The target is a DinB family protein from Bacteroidota: MKNKRPAANDYAPFYEPYVSKIESDDILSTLENTLEENLAFLKAIPAEKWDFSYADGKWTIKEILVHLLDAERIFASRAIRIARHDRTPLPGFDQDAYAPYMEANSRSIDSILEEYEAVRKSTITLYRNFNDKMWFRHGLASGTSVTTLALAYIIAGHEAHHFKVMRERYL

The starting design is a 79-residue minibinder: MKYFSEEDRELARKYPKKLLKSPVLASESARKNFKFIYELMQSEKPEKLLGDGISKQDYEDIFEEFREKLLEFVRKLKQ

The two are predicted to dock like this:
């Protein structure tokens, strides 16, 4: 979807910090390019850093990545349902409530990298096959209206936020 | 309020309109981010504005970035 950004009412205001991280108006190319870039970045992180958090109470890199993967799957699942004209109000989710149950720190780096690539390819292939009706369809998630286009920007922007934080605070 | 100090709230109240026109918020994206953070700082119940799928760490890191931009702007106003 080239030359299209979500309008202000196409996502809840609390997603603005994510949507605003994406300057491009070609969100599909952004998802494709960030897979390549971010996978290379992750593979270059020294193994010992994956268990590092920059302050007490902050996530490790492993926890950040598993959190990103959980969120992408949930946002992509919403995109599927909305694109299929499912009008069911979709529930919210609490990422902080999930964190102690992820057990991300017991996972191998290779398992996380494998999942990262798989999840992003699944998102890319889903969105690549949307027509214009599917890209602009509205649904209801966590009590607010959202489009499938906005969900793609939220996925990309949420990732961009965390990779910026990793570069600035963890490495 | 766990996410906001009273200093943060006072700062947001003091500079809302001037900050929206500031070079620190030169991009449309930066202005939209400031508007959301400003509304959150002014809310008596910020938890009702906090979002689906956004972690505590996300908000803390976003607020620190915003605070740094706001302090930079205030510093320039004093020059």
């Amino acid at each position: 979807m080239k030359n299209k950004r979500p309008a202000a009412n196409d996502y809840a205001p609390f997603y603005e910090p994510y949507v605003s991280k994406i300057e491009s108006d070609d969100i599909l190319s952004t998802l494709e390019n960030t897979l390549e870039e971010n996978l290379a970045f992750l593979k270059a992180i020294p193994a010992e850093k994956w268990d590092f958090s920059y302050a007490d109470g902050k996530w490790t890199i492993k926890e950040i990545l598993v959190h990103l993967l959980d969120a992408e799957r949930i946002f992509a699942s919403r995109a599927i349902r909305i694109a299929r004209h499912d009008r069911t109000p979709l529930p919210g989710f609490d990422q902080d409530a999930y964190a102690p149950y992820m057990e991300a720190n017991s996972r191998s780096i290779d398992s996380i990298l494998e999942e990262y690539e798989a999840v992003r390819k699944s998102t890319i292939t889903l969105y690549r096959n949307f027509n214009d009706k599917m890209w602009f369809r509205h649904g209801l998630a966590s009590g607010t209206s959202v489009t499938t286009l906005a969900l793609a920007y939220i996925i990309a922007g949420h990732e961009a936020h965390h990779f910026k934080v990793m570069r600035e605070r963890y490495l | 309020m766990k996410y906001f100090s009273e200093e943060d709230r006072e700062l947001a109240r003091k500079y809302p309109k001037k900050l929206l026109k500031s070079p620190v918020l030169a991009s449309e994206s930066a202005r939209k981010n400031f508007k959301f953070i400003y509304e959150l700082m002014q809310s008596e119940k910020p938890e009702k504005l906090l979002g689906d799928g956004i972690s505590k760490q996300d908000y803390e890191d976003i607020f620190e970035e915003f605070r740094e931009k706001l302090l930079e702007f205030v510093r320039k106003l004093k020059q």

The binder's second helix rests on a helical stretch of the target that includes P13, F14 and P17. A binder loop reaches toward target Y15, R78 and F93, and the third helix lies against target K58, W59, H161 and H162. All structures and outcomes here come from computational prediction, and none has been measured.

## Variant 1: D61W

Binder D61, in the third helix, hydrogen-bonds to target Y54 and touches V165. Changing it to tryptophan leaves predicted binding about the same. The ring keeps a bond to Y54 and spreads over target H161 and H162, but the added surface apparently brings no net benefit. The starting sequence remains the working design.

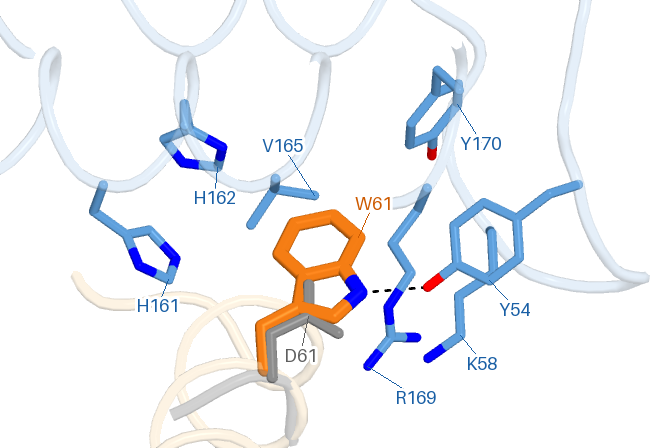
D61W near target Y54, H161, H162 and V165, with the old side chain gray, the new one orange and target residues blue. Dashes in these pictures mark polar contacts in a single prediction; the discussion ignores those that don't recur across predictions.

## Variant 2: N33D

In the second helix, binder N33 rests against target P17. Aspartate here is predicted to impair binding, and N33 stays. The variant cannot be placed reliably on the target, so any explanation is tentative, but the new negative charge may be unwelcome near target E16.

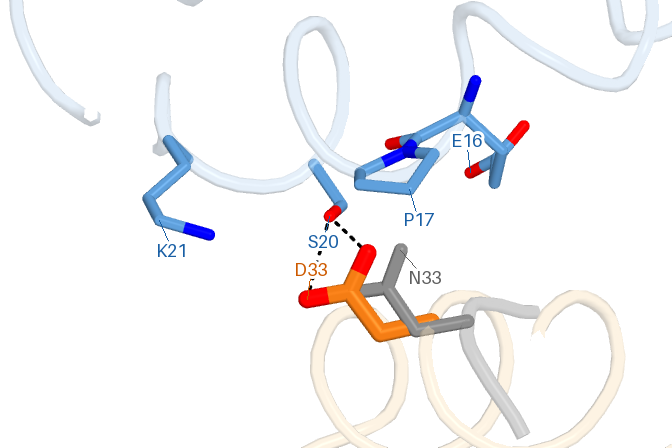
N33D beside target E16, P17, S20 and K21.

## Variant 3: G53A

Binder G53 lies in the loop, its backbone hydrogen-bonded to that of target F93. Adding a methyl group is expected to hurt, and the mutation is dropped. No dependable complex emerges. Glycine fits tight spaces and adopts backbone angles that other residues resist, and either property could matter here.

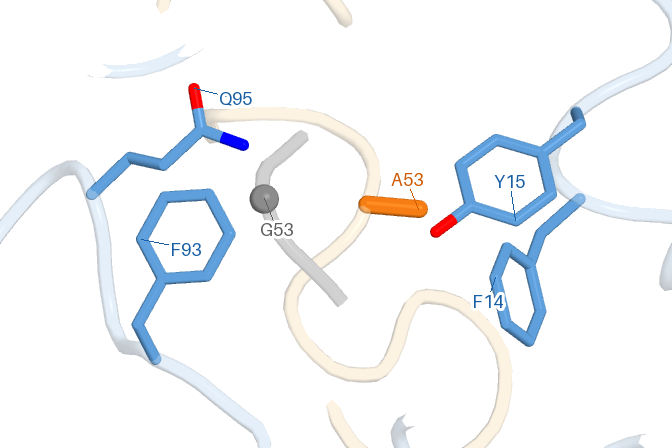
G53A among target F14, Y15, F93 and Q95.

## Variant 4: S29R and Q57D

Binder S29 touches target S20, while binder Q57 lies against target K58 and hydrogen-bonds to Y170 and the W59 backbone. With both mutations, predicted affinity rises sharply, and the pair enters the working design.

R29 reaches a target loop, contacting A8 and hydrogen-bonding to Y11 and the P6 backbone. Binder E28 and K32 also gain bonds to that loop. D57 keeps the bond to target W59 and puts a negative charge near K58. Better anchoring of both helices is a plausible reason, though neither mutation can be credited alone.

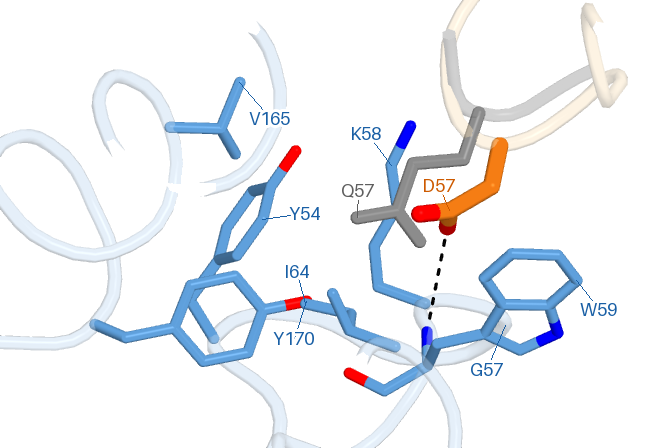
Q57D with target G57, K58, W59 and Y170.

## Variant 5: F36M and L49M

Binder F36 sits against target P13 and F14, whereas binder L49 only grazes F14. With methionine at both positions, predicted binding is much weaker, so neither is kept. M36 still reaches P13 and F14, and M49 remains peripheral, but binder K32 loses contacts with target A8 and P13. A flexible chain may be a poor substitute for the flat ring, although L49M could share the blame.

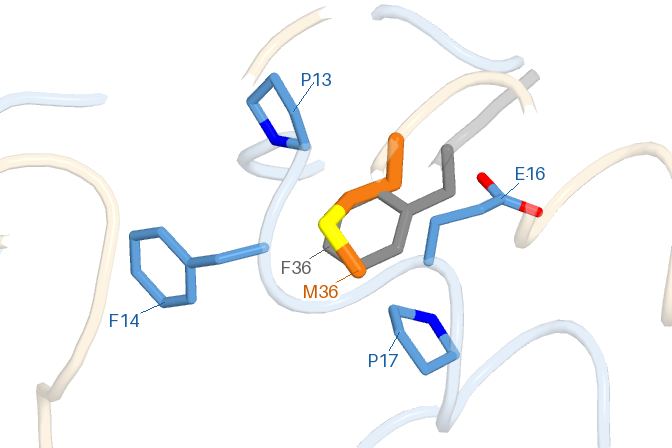
F36M near target P13, F14, E16 and P17, with the old binder laid onto the new pose.

## Variant 6: F36H and E60W

Histidine now replaces binder F36 beside target P13 and F14, and tryptophan replaces binder E60, which only brushes target K58. The pair is predicted to be very harmful and is discarded. There is no trustworthy pose to inspect. A polar ring may suit the hydrophobic patch poorly, but the bulky tryptophan could also contribute.

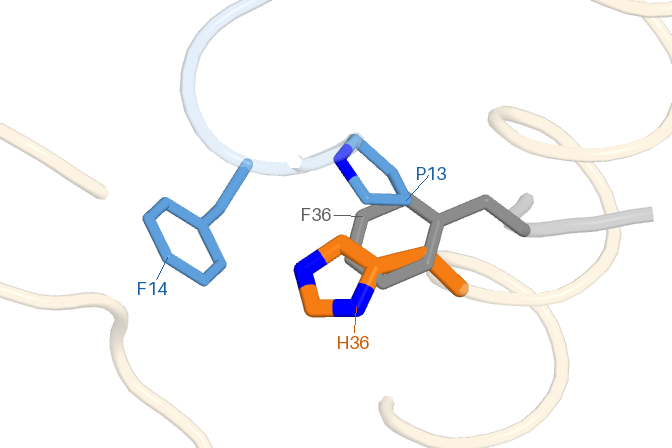
F36H next to target P13 and F14.

## Variant 7: K32E and D52E

Binder K32 hydrogen-bonds to the backbone of target A8 and Y11. Binder D52 forms a salt bridge with target R78 and bonds to Y15 and the F93 backbone. Making both glutamate is expected to hurt, and the working design stands.

E52 preserves those interactions, while E32 is left barely reaching A8. Glutamate cannot donate hydrogen bonds to backbone carbonyls as lysine does, which may explain part of the loss, but the mutations are not separated here.

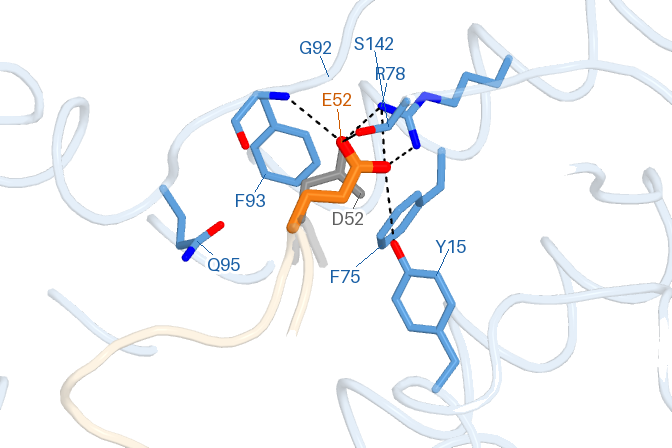
D52E surrounded by target Y15, R78, F93 and S142.

## Variant 8: R29W and G53M

Binder R29 bonds to target P6 and Y11, and the backbone of binder G53 now bonds to target Y18, Q95 and H158. When they become tryptophan and methionine, predicted affinity falls steeply, and both mutations are dropped. The binding geometry is uncertain. Losing arginine's hydrogen bonds, crowding the glycine's position, or both could be responsible.

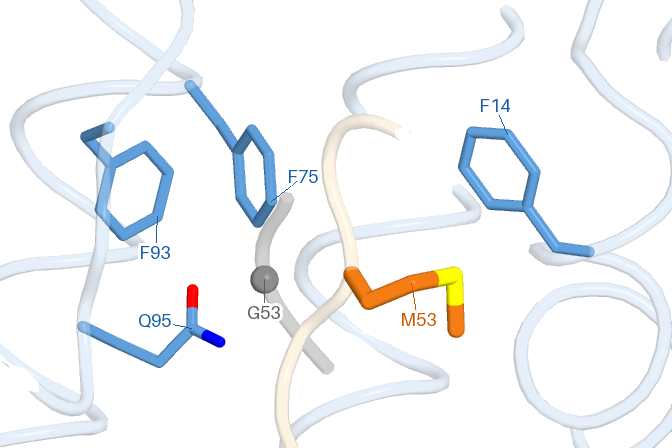
G53M near target F14, F75, F93 and Q95, with the variant laid onto the earlier pose.

## Variant 9: I62V

Binder I62 packs against target P17 and H161. Trimming it to valine is predicted to be harmless but no improvement, so isoleucine stays. V62 only skims these residues, while binder E60 gains a salt bridge to target K58. Close packing at position 62 seems dispensable, or small adjustments elsewhere make up for it.

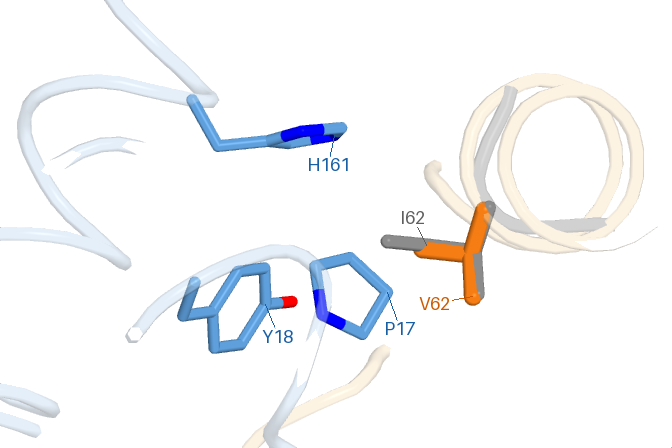
I62V facing target P17, Y18 and H161.

## Variant 10: D58L

Binder D58 hydrogen-bonds to target H161 and H162. Leucine, similarly branched but nonpolar, is predicted to impair binding severely and is not adopted. It packs against target P17, Y18 and H161 without bonding to either histidine, and binder S55 and K56 lose contacts too. The likely lesson is that hydrophobic contact cannot replace a polar partner at this spot.

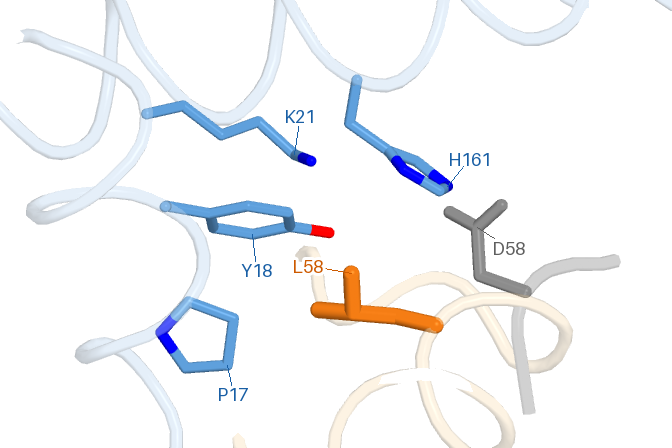
D58L near target P17, Y18, K21 and H161, with the old binder laid onto the new pose.

## Variant 11: D52R

Binder D52 pairs with target R78 amid hydrogen bonds to Y15 and F93. Arginine in its place is expected to hurt greatly, so aspartate remains. No reliable arrangement is found for the complex. The mutation probably turns a salt bridge into repulsion while forcing a long side chain into a confined space.

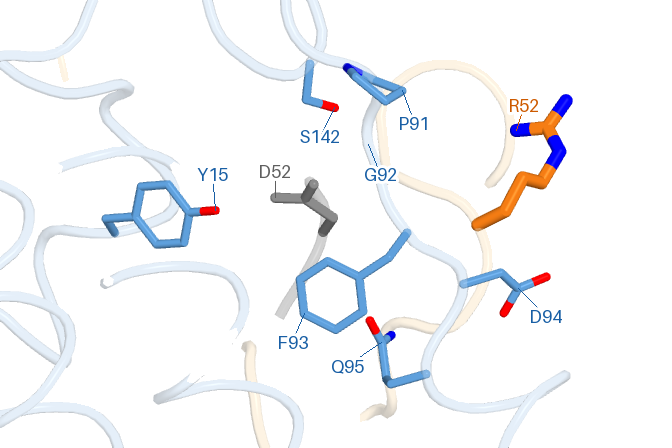
D52R near target Y15, G92, F93 and S142, with the variant laid onto the earlier pose.

## Variant 12: D57E

Binder D57 lies against target K58 and W59 and hydrogen-bonds to both. Lengthening it to glutamate leaves predicted affinity essentially unchanged, and D57 is retained. E57 keeps the packing and the bond to the W59 backbone, suggesting that this target loop accommodates either acid.

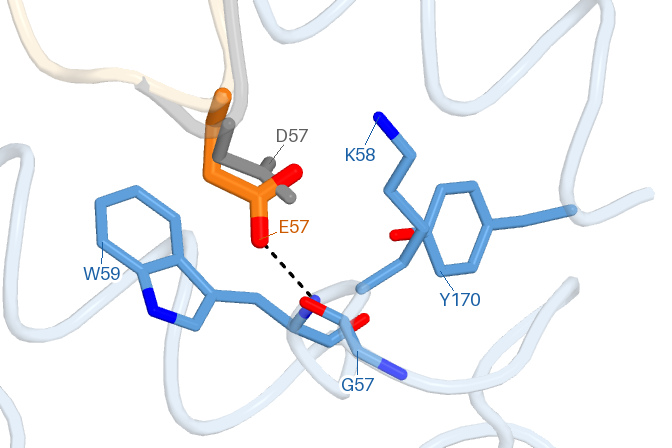
D57E alongside target G57, K58, W59 and Y170.

## Variant 13: K32S and L49G

Binder K32 bonds to the target backbone at A8 and Y11 and leans on P13, while binder L49 hardly meets target F14. Shrinking them to serine and glycine makes predicted binding far weaker, and the variant is set aside. Its contacts cannot be read with confidence. Serine is probably too short to reach lysine's partners, and glycine may loosen the binder's loop.

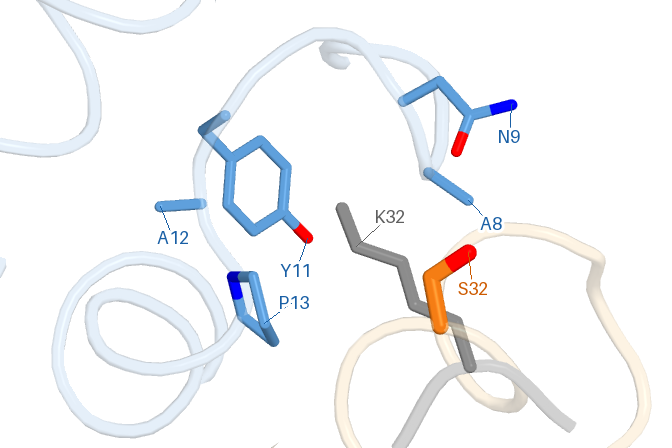
K32S near target A8, Y11 and P13, with the variant laid onto the earlier pose.

## Variant 14: F66W

Binder F66, in the third helix, contacts target F14 and P17. Tryptophan is predicted to improve binding and joins the working design. W66 lies across target P13, E16 and P17. Aromatic faces pack well against proline rings, and the broader indole may cover this side of the target helix more fully.

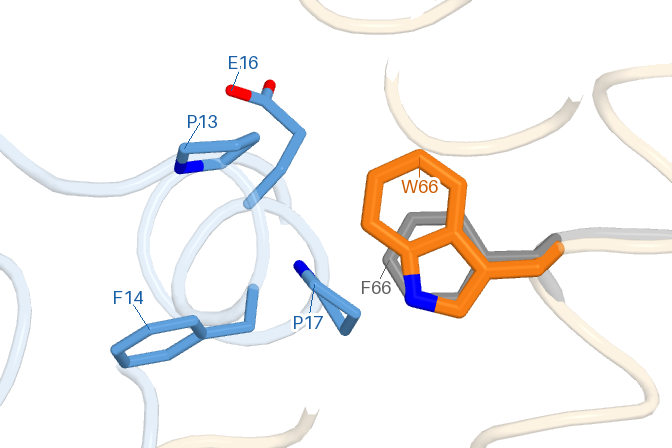
F66W against target P13, F14, E16 and P17.

## Variant 15: D61K and I62M

In the working design, binder D61 forms a salt bridge with target R169, and binder I62 touches target P17, Y18 and H161. Lysine and methionine together are predicted to be very harmful, and neither is carried forward.

K61 trades the R169 bridge for one with target E168, but also comes close to the positive K164. M62 no longer touches H161. Charge repulsion and altered packing are both plausible causes.

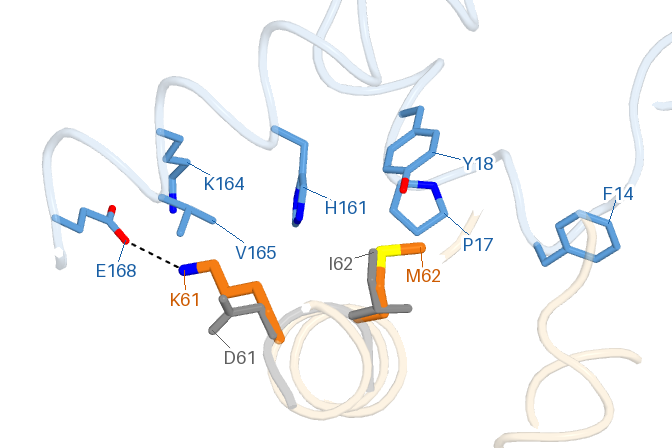
D61K and I62M with target P17, Y18, H161, K164 and E168.

## Variant 16: D52E

Binder D52, which engages target Y15, R78, F93 and S142, now becomes glutamate with no accompanying mutation. Predicted affinity falls, so D52 stays. E52 retains the salt bridge and most other interactions, though not the bond to S142. The contacts explain little, but the longer chain may need a strained shape to reach the same partners.

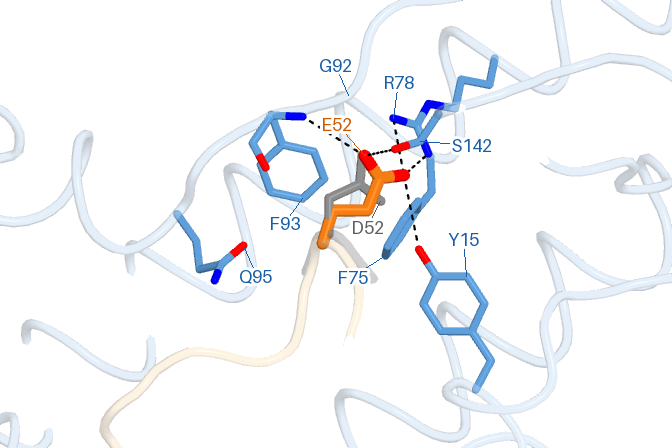
D52E amid target Y15, R78, F93 and S142.

## Variant 17: D58S

Serine replaces binder D58, the hydrogen-bond partner of target H161 and H162. The mutation is expected to help and becomes part of the working design. S58 keeps the bond to H161 while giving up H162, and binder G53 regains a backbone bond to target Y18. Taken with D58L, this suggests that the position suits a small polar group, perhaps because a hydroxyl costs less to bury than a charge.

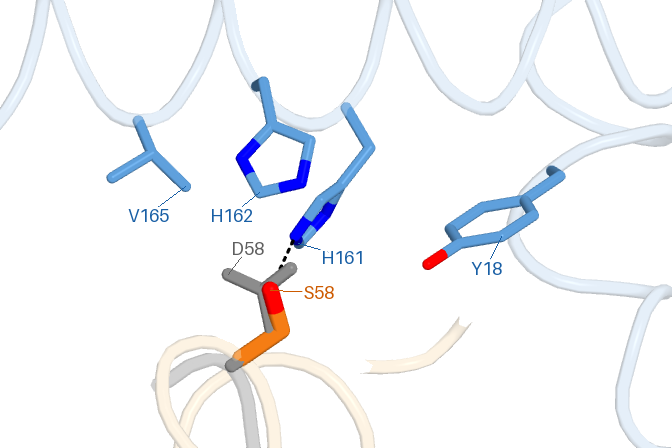
D58S beside target Y18, H161, H162 and V165.

## Variant 18: G51S

Binder G51, in the loop, makes only glancing contact with target F14. With serine there, predicted binding is weaker, and glycine is kept. S51 itself scarcely meets the target, but binder D52 loses its bond to target S142, and binder G53 its bond to target Y18. The side chain probably acts indirectly, by shifting the loop.

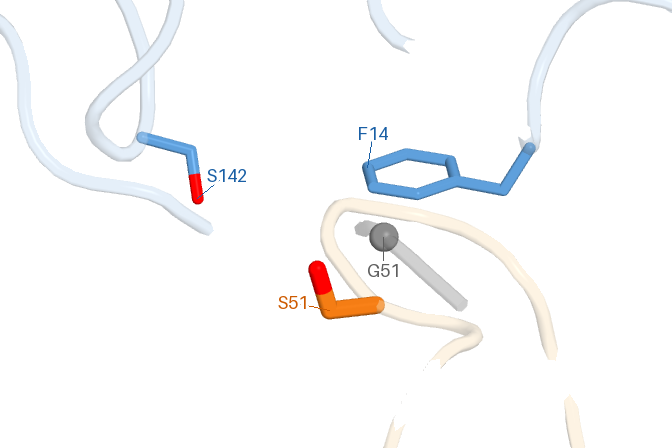
G51S near target F14 and S142.

## The resulting design

The best design carries S29R, Q57D, D58S and F66W, and its predicted binding is far stronger than that of the start.

Its sequence is: MKYFSEEDRELARKYPKKLLKSPVLASERARKNFKFIYELMQSEKPEKLLGDGISKDSYEDIFEEWREKLLEFVRKLKQ

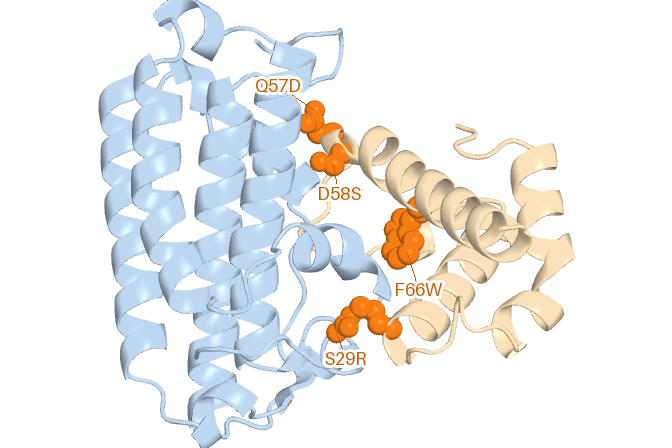
The final complex, with the target pale blue, the binder pale orange and side chains that differ from the start as orange spheres.

## What this target wants

The predictions favor a binder loop with aspartate at 52, facing target R78 and Y15, flanked by glycines at 51 and 53. In the second helix, they favor long hydrogen-bond donors, R29 and K32, for the target loop from P6 to Y11, and phenylalanine at 36 against target P13 and F14. The evidence for these helix positions comes only from paired mutations.

In the third helix, the preferred residues are either acid at 57 beside target K58 and W59, a small polar side chain at 58 for target H161, and tryptophan at 66 over target P17. Binder positions 61 and 62 tolerate tryptophan and valine, respectively, without gain.

The predictions argue against lengthening D52 or reversing its charge, adding side chains to its flanking glycines, placing aspartate at 33 or leucine at 58, and combining D61K with I62M.